Side-chain changes in a minibinder against an S24 family peptidase

The target was an S24 family peptidase from Neisseriaceae.

Target sequence: MQDVPYMMQPMVAGYDDWAAEQNPQKIVPVRYHVNVFGSAGSGYELFEDAATEAMWFRASFFEYLETSPQKCFCTRVKGDSMHPTLIDRGTVLWQMANRYTAEGIYLFRQVNELRIKRLQMVNSHTIRIISDNADKGIYPTTLLNLSELQEHEFEIYGRYLWNCGIAR

Starting binder sequence: PELIAELKIEGLTEEEADKKIDEIEEDFYDLLDEEGKDPFNYLLYIKVFKNFKTGKYTLRAYIYRV

Predicted structure:
């Protein structure tokens, strides 16, 4: 064994050796709100009810996204209404948001229901609520008139940045 | 997560609301730094509501310990 020239030995990097060389200071946690879709109630419910866990990302990812991990959070995707853009039981990375800024996918409360949908402003007081699932018999596009809302009837929490899915 | 502070401000123009949001965010991080607290243990959430009859904005700021 010791008589084998170095260049003749296997050049194998195992996972354990590679993992030991990684710098843990190059990752950052993002809050993961794990049970948000089981709750009903006030406009505070998203941030009050569930224990938060961490989802860890490369720190450089947030330079690429041009935001910071403390301005972001994660939730699960529940259901198929945003398929294939978002996958049931997948994870979404949200940037915290408190109002509509541009067409995109949002996490919001409508009355007592937490929803993930594409929002599109069609005029100064009307938002189109779009499910990305092509089955419009099950997932129709609807309209929301902002001028008729009371406070807390429609509340935006986040705007979509990134997601991942789990194959099943 | 525990709600530890709440603030409500009403009657703002859009410009005033934008400025106030920035002020609240700056004050939040300044306070954490002054108290030596890790920002990852705290969450600031600001709700924004526009009353379309008046054109005025209401802000509600919540601070949670997470």
């Amino acid at each position: 064994m010791q008589d084998v020239p170095y260049m003749m030995q296997p050049m194998v990097a195992g996972y354990d050796d590679w993992a030991a060389e990684q710098n843990p200071q190059k990752i950052v946690p993002v809050r993961y709100h794990v049970n948000v879709f089981g709750s009903a109630g006030s406009g505070y419910e998203l941030f009050e009810d569930a224990a938060t866990e961490a989802m860890w990302f490369r720190a450089s990812f947030f330079e690429y996204l041009e935001t910071s991990p403390q301005k972001c959070f994660c939730t699960r995707v529940k259901g198929d209404s945003m398929h294939p853009t978002l996958i049931d039981r997948g994870t979404v990375l949200w940037q915290m948001a408190n109002r509509y800024t541009a067409e995109g996918i949002y996490l919001f409360r409508q009355v007592n229901e937490l929803r993930i949908k594409r929002l599109q402003m069609v005029n100064s007081h009307t938002i189109r609520i779009i499910s990305d699932n092509a089955d419009k018999g099950i997932y129709p596009t609807t309209l929301l008139n902002l001028s008729e809302l009371q406070e807390h009837e429609f509340e935006i929490y986040g705007r979509y940045l990134w997601n991942c899915g789990i194959a099943r | 997560p525990e709600l530890i502070a709440e603030l409500k401000i009403e009657g703002l123009t859009e410009e005033e609301a934008d400025k106030k949001i920035d002020e609240i965010e700056e004050d939040f991080y300044d306070l954490l730094d002054e108290e030596g607290k890790d920002p990852f243990n705290y969450l600031l959430y600001i709700k924004v509501f526009k009353n379309f009859k008046t054109g005025k904005y209401t802000l509600r700021a919540y601070i949670y310990r997470v």

Every structure and every effect on binding reported here came from computation, not experiment.

Trial 1. P1G and L43V changed a binder loop proline that rested on target F47 and a strand 2 leucine that lay against target R31, F47 and M96. The predicted interaction benefited, and this variant became the parent. G1 made backbone-to-backbone hydrogen bonds with target F47 and E48, while V43 kept the leucine's partners. Glycine's flexibility may have allowed the main chains to pair, although neither change was tested alone.

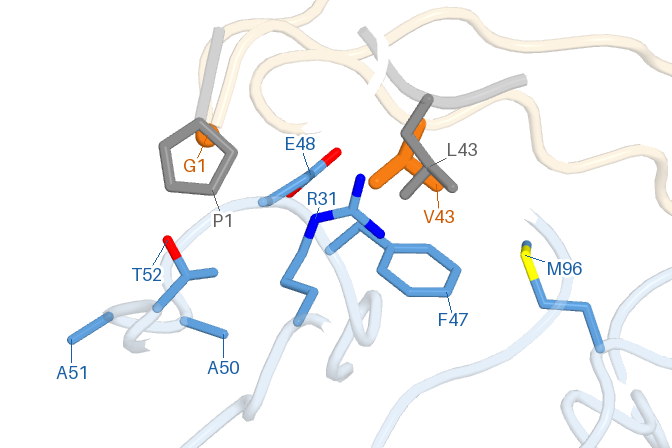
P1G and L43V near target R31, F47, E48 and M96, with old side chains in gray, new ones in orange and target residues in blue. Dashes in these pictures mark polar contacts in a single prediction; the text goes by what most predictions agree on, which may be fewer bonds.

Trial 2. V48T and F52N replaced a strand 2 valine touching target N98 and a loop phenylalanine touching target H125, L146 and S147. Modelled binding fell far below that of the parent, which was retained. The variant could not be placed reliably on the target, so its contacts were unknown. Both changes traded nonpolar surface for polar groups, which may have weakened packing.

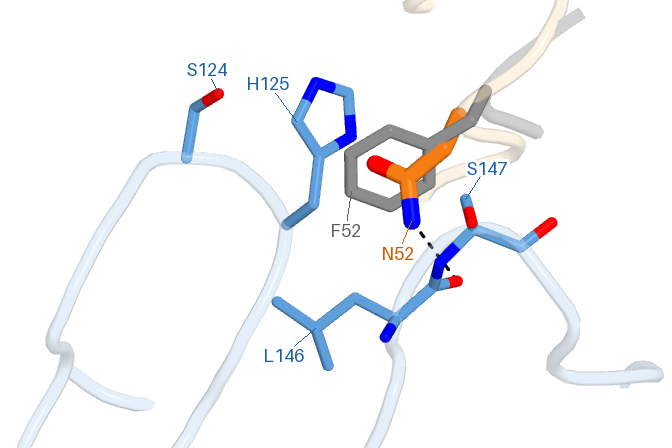
F52N beside target S124, H125, L146 and S147.

Trial 3. Y29F, in helix 1, and N41D, in a loop, altered residues that only grazed the target, the tyrosine at Q70 and K71 and the asparagine at R31. The variant showed essentially unchanged predicted binding and was not kept. F29 settled against target Q70, while D41 remained marginal and formed no salt bridge with target R31. The tyrosine hydroxyl and the added charge both seemed to matter little.

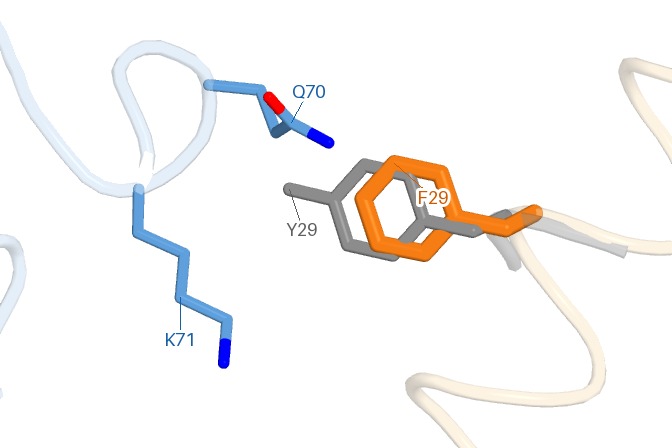
Y29F beside target Q70 and K71.

Trial 4. D18Q and K47G removed charges from the binder. D18, in helix 1, had formed a salt bridge with target R99, and K47, in strand 2, had bridged to target E45 and E155 while lying near the like charge of R109. Introducing the pair decreased predicted affinity, and the parent stood. Q18 hydrogen-bonded to R99, G47 had no steady contact, and binder K8 gained a salt bridge with target E151. The new bridge apparently did not repay those lost, and glycine may also have loosened the strand.

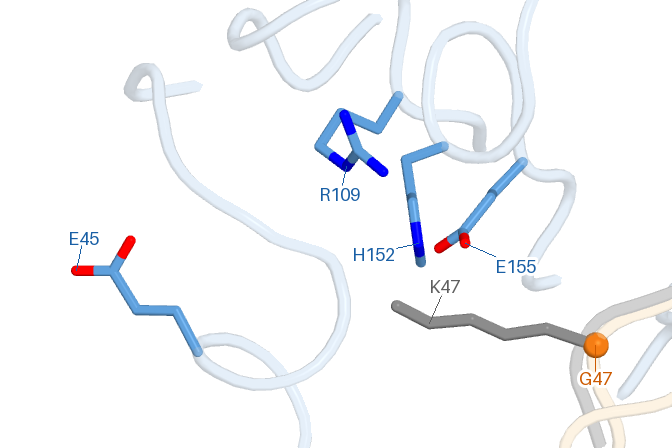
K47G among target E45, R109, H152 and E155.

Trial 5. V48I and F49R changed neighbors in strand 2, the valine lying against target N98 and the phenylalanine against target Q150 and E151. The prediction was a much worse binder, and both changes were dropped. No dependable bound arrangement emerged. Arginine might have seemed a match for E151, but losing the flat ring, adding bulk at position 48, or both could have outweighed any attraction.

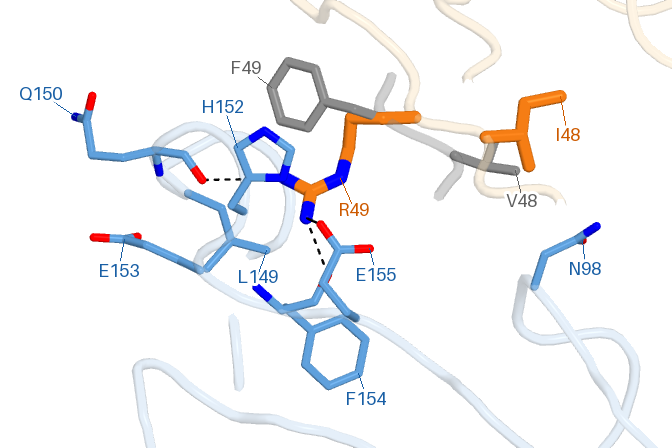
F49R and V48I near target N98, L149, Q150 and H152.

Trial 6. V48L and F52Q altered the valine on target N98 and the ring on target H125, L146 and S147. The computed interaction suffered, so the parent stayed. L48 reached target R99 as well as N98, while Q52 kept L146 and S147 but lost H125. Contacts also shifted elsewhere, including loss of the backbone bond between binder G1 and target F47. Glutamine probably covered its patch less well than the ring, though the leucine may have shared the blame.

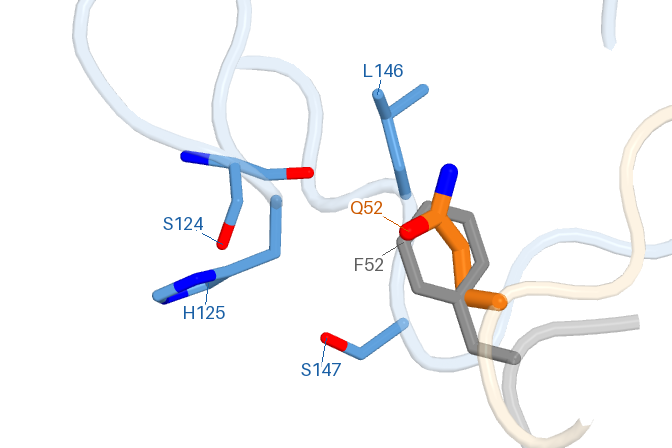
F52Q beside target S124, H125, L146 and S147.

Trial 7. G1M and V43L replaced the glycine bonded to the backbone of target F47 and E48 and restored the original leucine where valine met target R31, F47 and M96. Per the model, binding moved downward, and the variant was set aside. M1 leaned on F47 without the backbone bonds, L43 had the same partners as valine, and binder Y64 lost contact with target F47. This mirrored trial 1 and suggested that the terminal pairing mattered, again without separating the two positions.

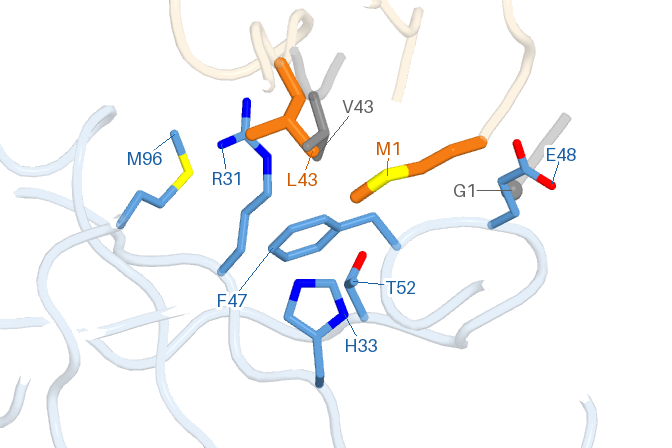
G1M and V43L near target R31, F47, E48 and M96.

Trial 8. V48M and F52W enlarged the side chains facing target N98 and target H125, L146 and S147, respectively. The variant showed reduced binding in the prediction and was not adopted. M48 touched target R99 instead of N98, while W52 added target S124 and a hydrogen bond to the L146 backbone. Broader contact was thus no guarantee of a gain, perhaps because the hold on N98 was lost or the larger ring fitted awkwardly.

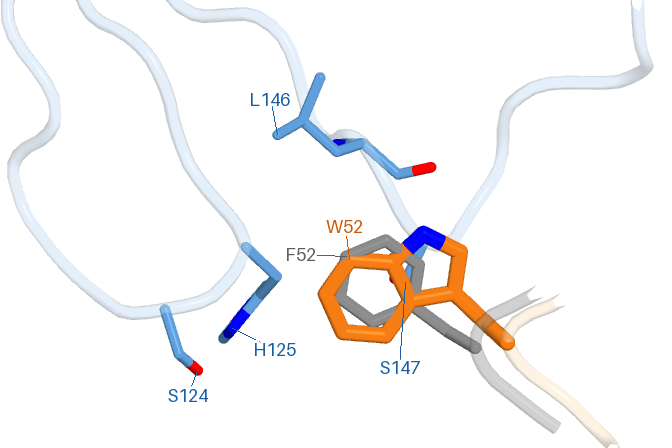
F52W beside target S124, H125, L146 and S147.

Trial 9. A17L and Y45Q changed a helix 1 alanine with no steady contact and a strand 2 tyrosine that lay against target F47 and Y157 and hydrogen-bonded to the I156 backbone. Introducing them increased predicted affinity, and the variant became the parent. L17 brushed target R99, Q45 kept both aromatic partners without the hydrogen bond, and binder I46 gained packing against target N98. A slimmer residue at 45 may have let the strand seat better, but a contribution from L17 could not be excluded.

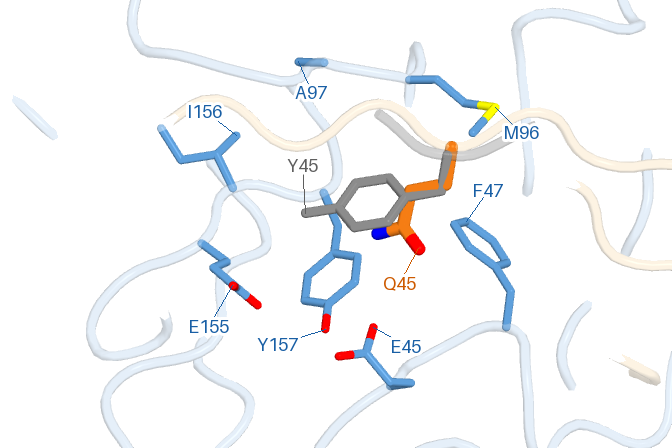
Y45Q among target E45, F47, I156 and Y157.

Trial 10. D33K reversed a helix 1 charge that had no steady target contact, and Y64W enlarged a strand 3 ring resting on target F47 and E48. The result was no appreciable change in modelled binding, and the parent was retained. W64 extended to target E45, and binder Q45 hydrogen-bonded to that glutamate while leaving target Y157. These gains and losses may have cancelled.

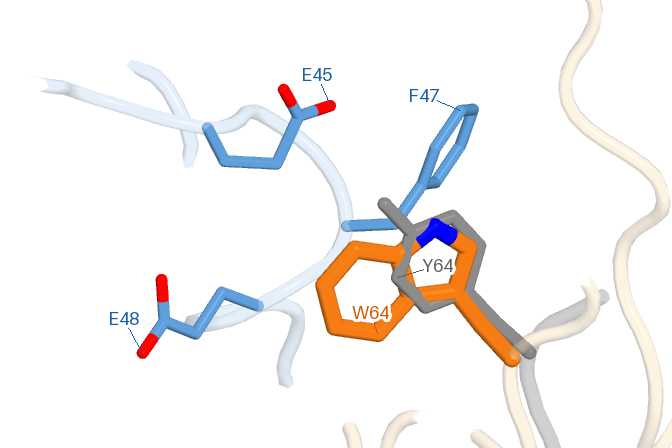
Y64W beside target E45, F47 and E48.

Trial 11. K47N and V48S replaced the lysine paired with target E45 and E155 and the valine against target N98. The predicted interaction suffered, and neither change was kept. N47 only skimmed the target, while S48 hydrogen-bonded to N98. Binder E14 gained a salt bridge with target R99, but V43 lost target M96. As in trial 4, new polar contacts seemed insufficient to replace the lysine's salt bridges, although the missing valine may also have counted.

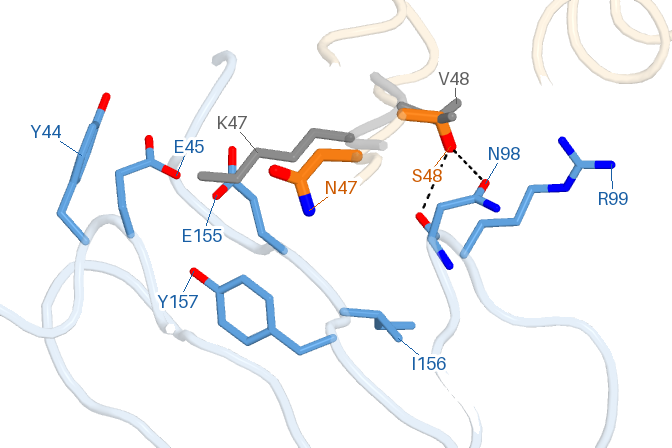
K47N and V48S near target E45, N98, R99 and E155.

Trial 12. F49W and K50F altered strand 2, where the phenylalanine lay along target L149, Q150 and E151 and the lysine had no lasting contact. Computed binding moved neither up nor down to any clear degree, leaving the parent in place. W49 retained only E151, and F50 did not engage the target. Position 49 appeared to tolerate another aromatic ring.

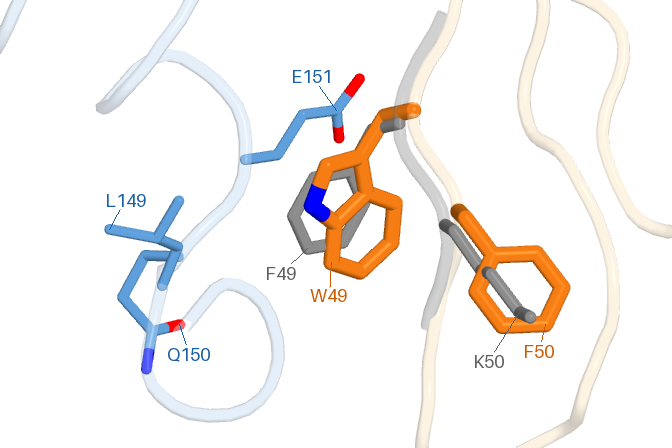
F49W and K50F with target L149, Q150 and E151.

Trial 13. K47Y and V48L put larger residues in place of the lysine bridging target E45 and E155 and the valine touching target N98. The variant showed sharply reduced predicted binding and was discarded. Its position on the target was too uncertain for contacts to be assigned. Lost charge pairing and crowding along the strand were plausible causes.

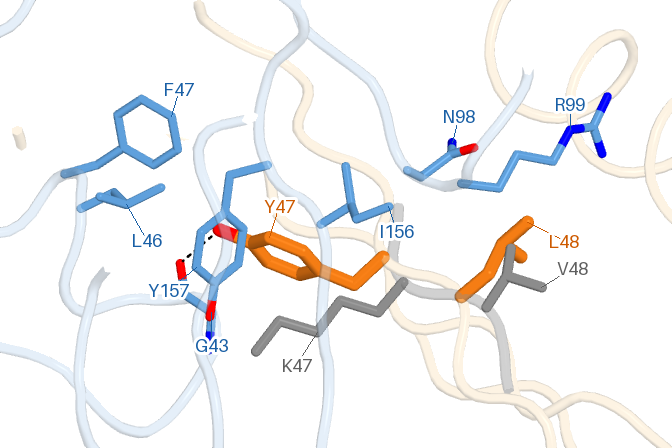
K47Y and V48L near target F47, N98, R99 and Y157.

Trial 14. N41H and Y64W changed a loop asparagine, by then without steady contact, and the tyrosine on target F47 and E48. Introducing them raised computed affinity, and both were carried forward. W64 again added target E45, while H41 made no steady contact. Binder P39 gained a backbone hydrogen bond to target R31, whereas Q45 lost target Y157 and V66 lost R31. Since Y64W had brought no gain alongside D33K, the accompanying change seemed to matter, but the contacts did not clearly explain how.

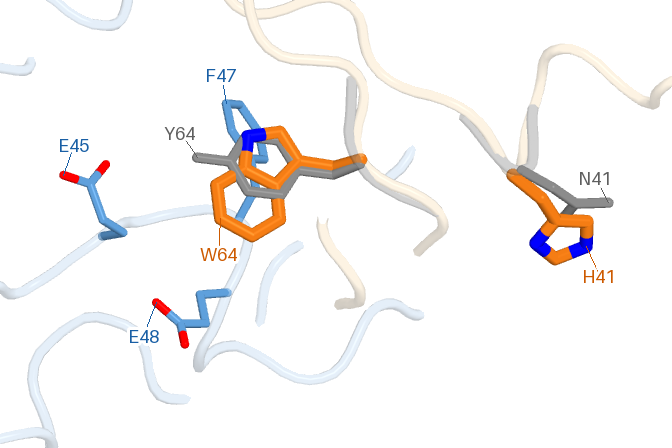
Y64W and N41H with target E45, F47 and E48.

Trial 15. G1Y and F40K replaced the glycine paired with target F47 and E48 and a loop phenylalanine that nestled against target P29, V30, R31 and A54, with a backbone hydrogen bond to R31. The prediction was a far worse binder, so the parent remained. Y1 hydrogen-bonded to target H33 and touched F47 and T52, but the terminal backbone pairing vanished. K40 kept only its backbone bond, and binder P39 lost its own to R31. Giving up both the pairing and the ring's packing probably accounted for the large drop.

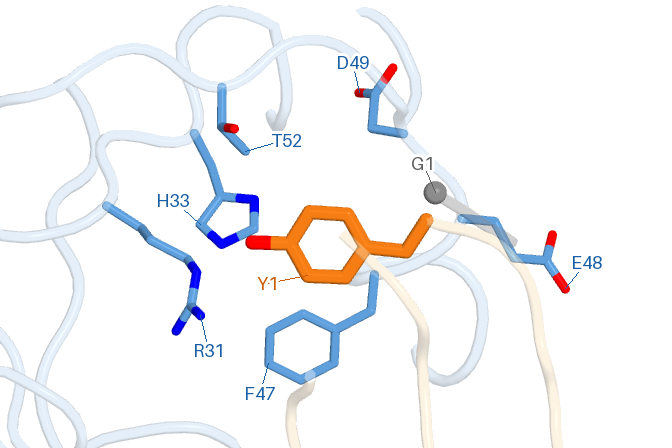
G1Y among target H33, F47, E48 and T52.

Trial 16. G1S and D33E changed the same glycine at target F47 and E48 and the helix 1 aspartate that lacked steady contact. The modelled interaction was essentially unaffected, and the parent was kept. S1 hydrogen-bonded to the backbone of target F47 and touched E48, while E33 remained disengaged. A small polar residue could apparently stand in for glycine.

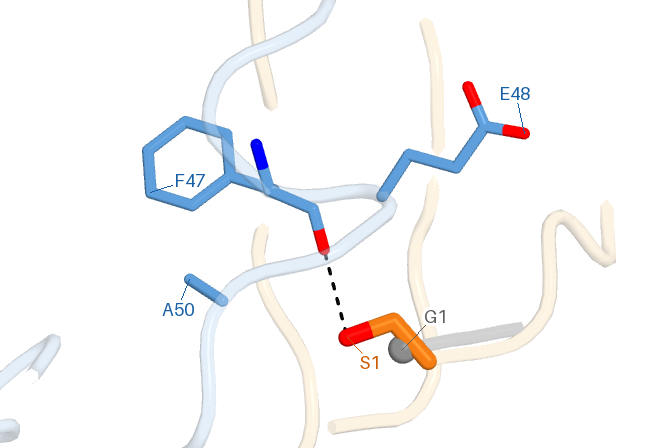
G1S beside target F47, E48 and A50.

The best design came from trial 14 and carried P1G, A17L, N41H, L43V, Y45Q and Y64W. Its interface was modelled with confidence, and its predicted binding was far better than that of the starting design.

Final binder sequence: GELIAELKIEGLTEEELDKKIDEIEEDFYDLLDEEGKDPFHYVLQIKVFKNFKTGKYTLRAYIWRV

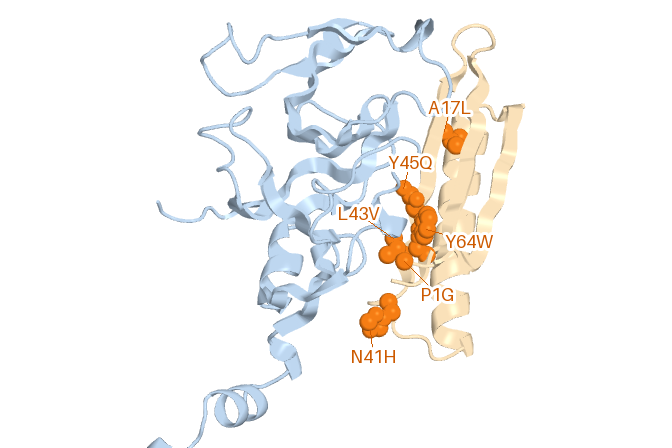
The final complex, with the target in pale blue, the binder in pale orange and side chains that differ from the start as orange spheres.

Around target F47 and E48, the predictions favored a small residue able to hydrogen-bond at binder position 1, either glycine or serine, together with V43, Q45 and an aromatic ring at 64. They also favored keeping binder F40 against target P29 to R31, an aromatic residue at 49 beside target E151, and F52 against target H125, L146 and S147. Complementary charges completed the preferred interface: binder K47 with target E45 and E155, D18 with target R99, and the unvaried R60 with target E151. Valine was best left at 48, facing target N98, since every variant that replaced it was predicted to bind less well. The predictions argued against bulk at position 1, loss of the charge at 47, and polar, nonaromatic replacements for the rings at 40, 49 and 52. Because all changes came in pairs, these preferences for single positions remained inferences.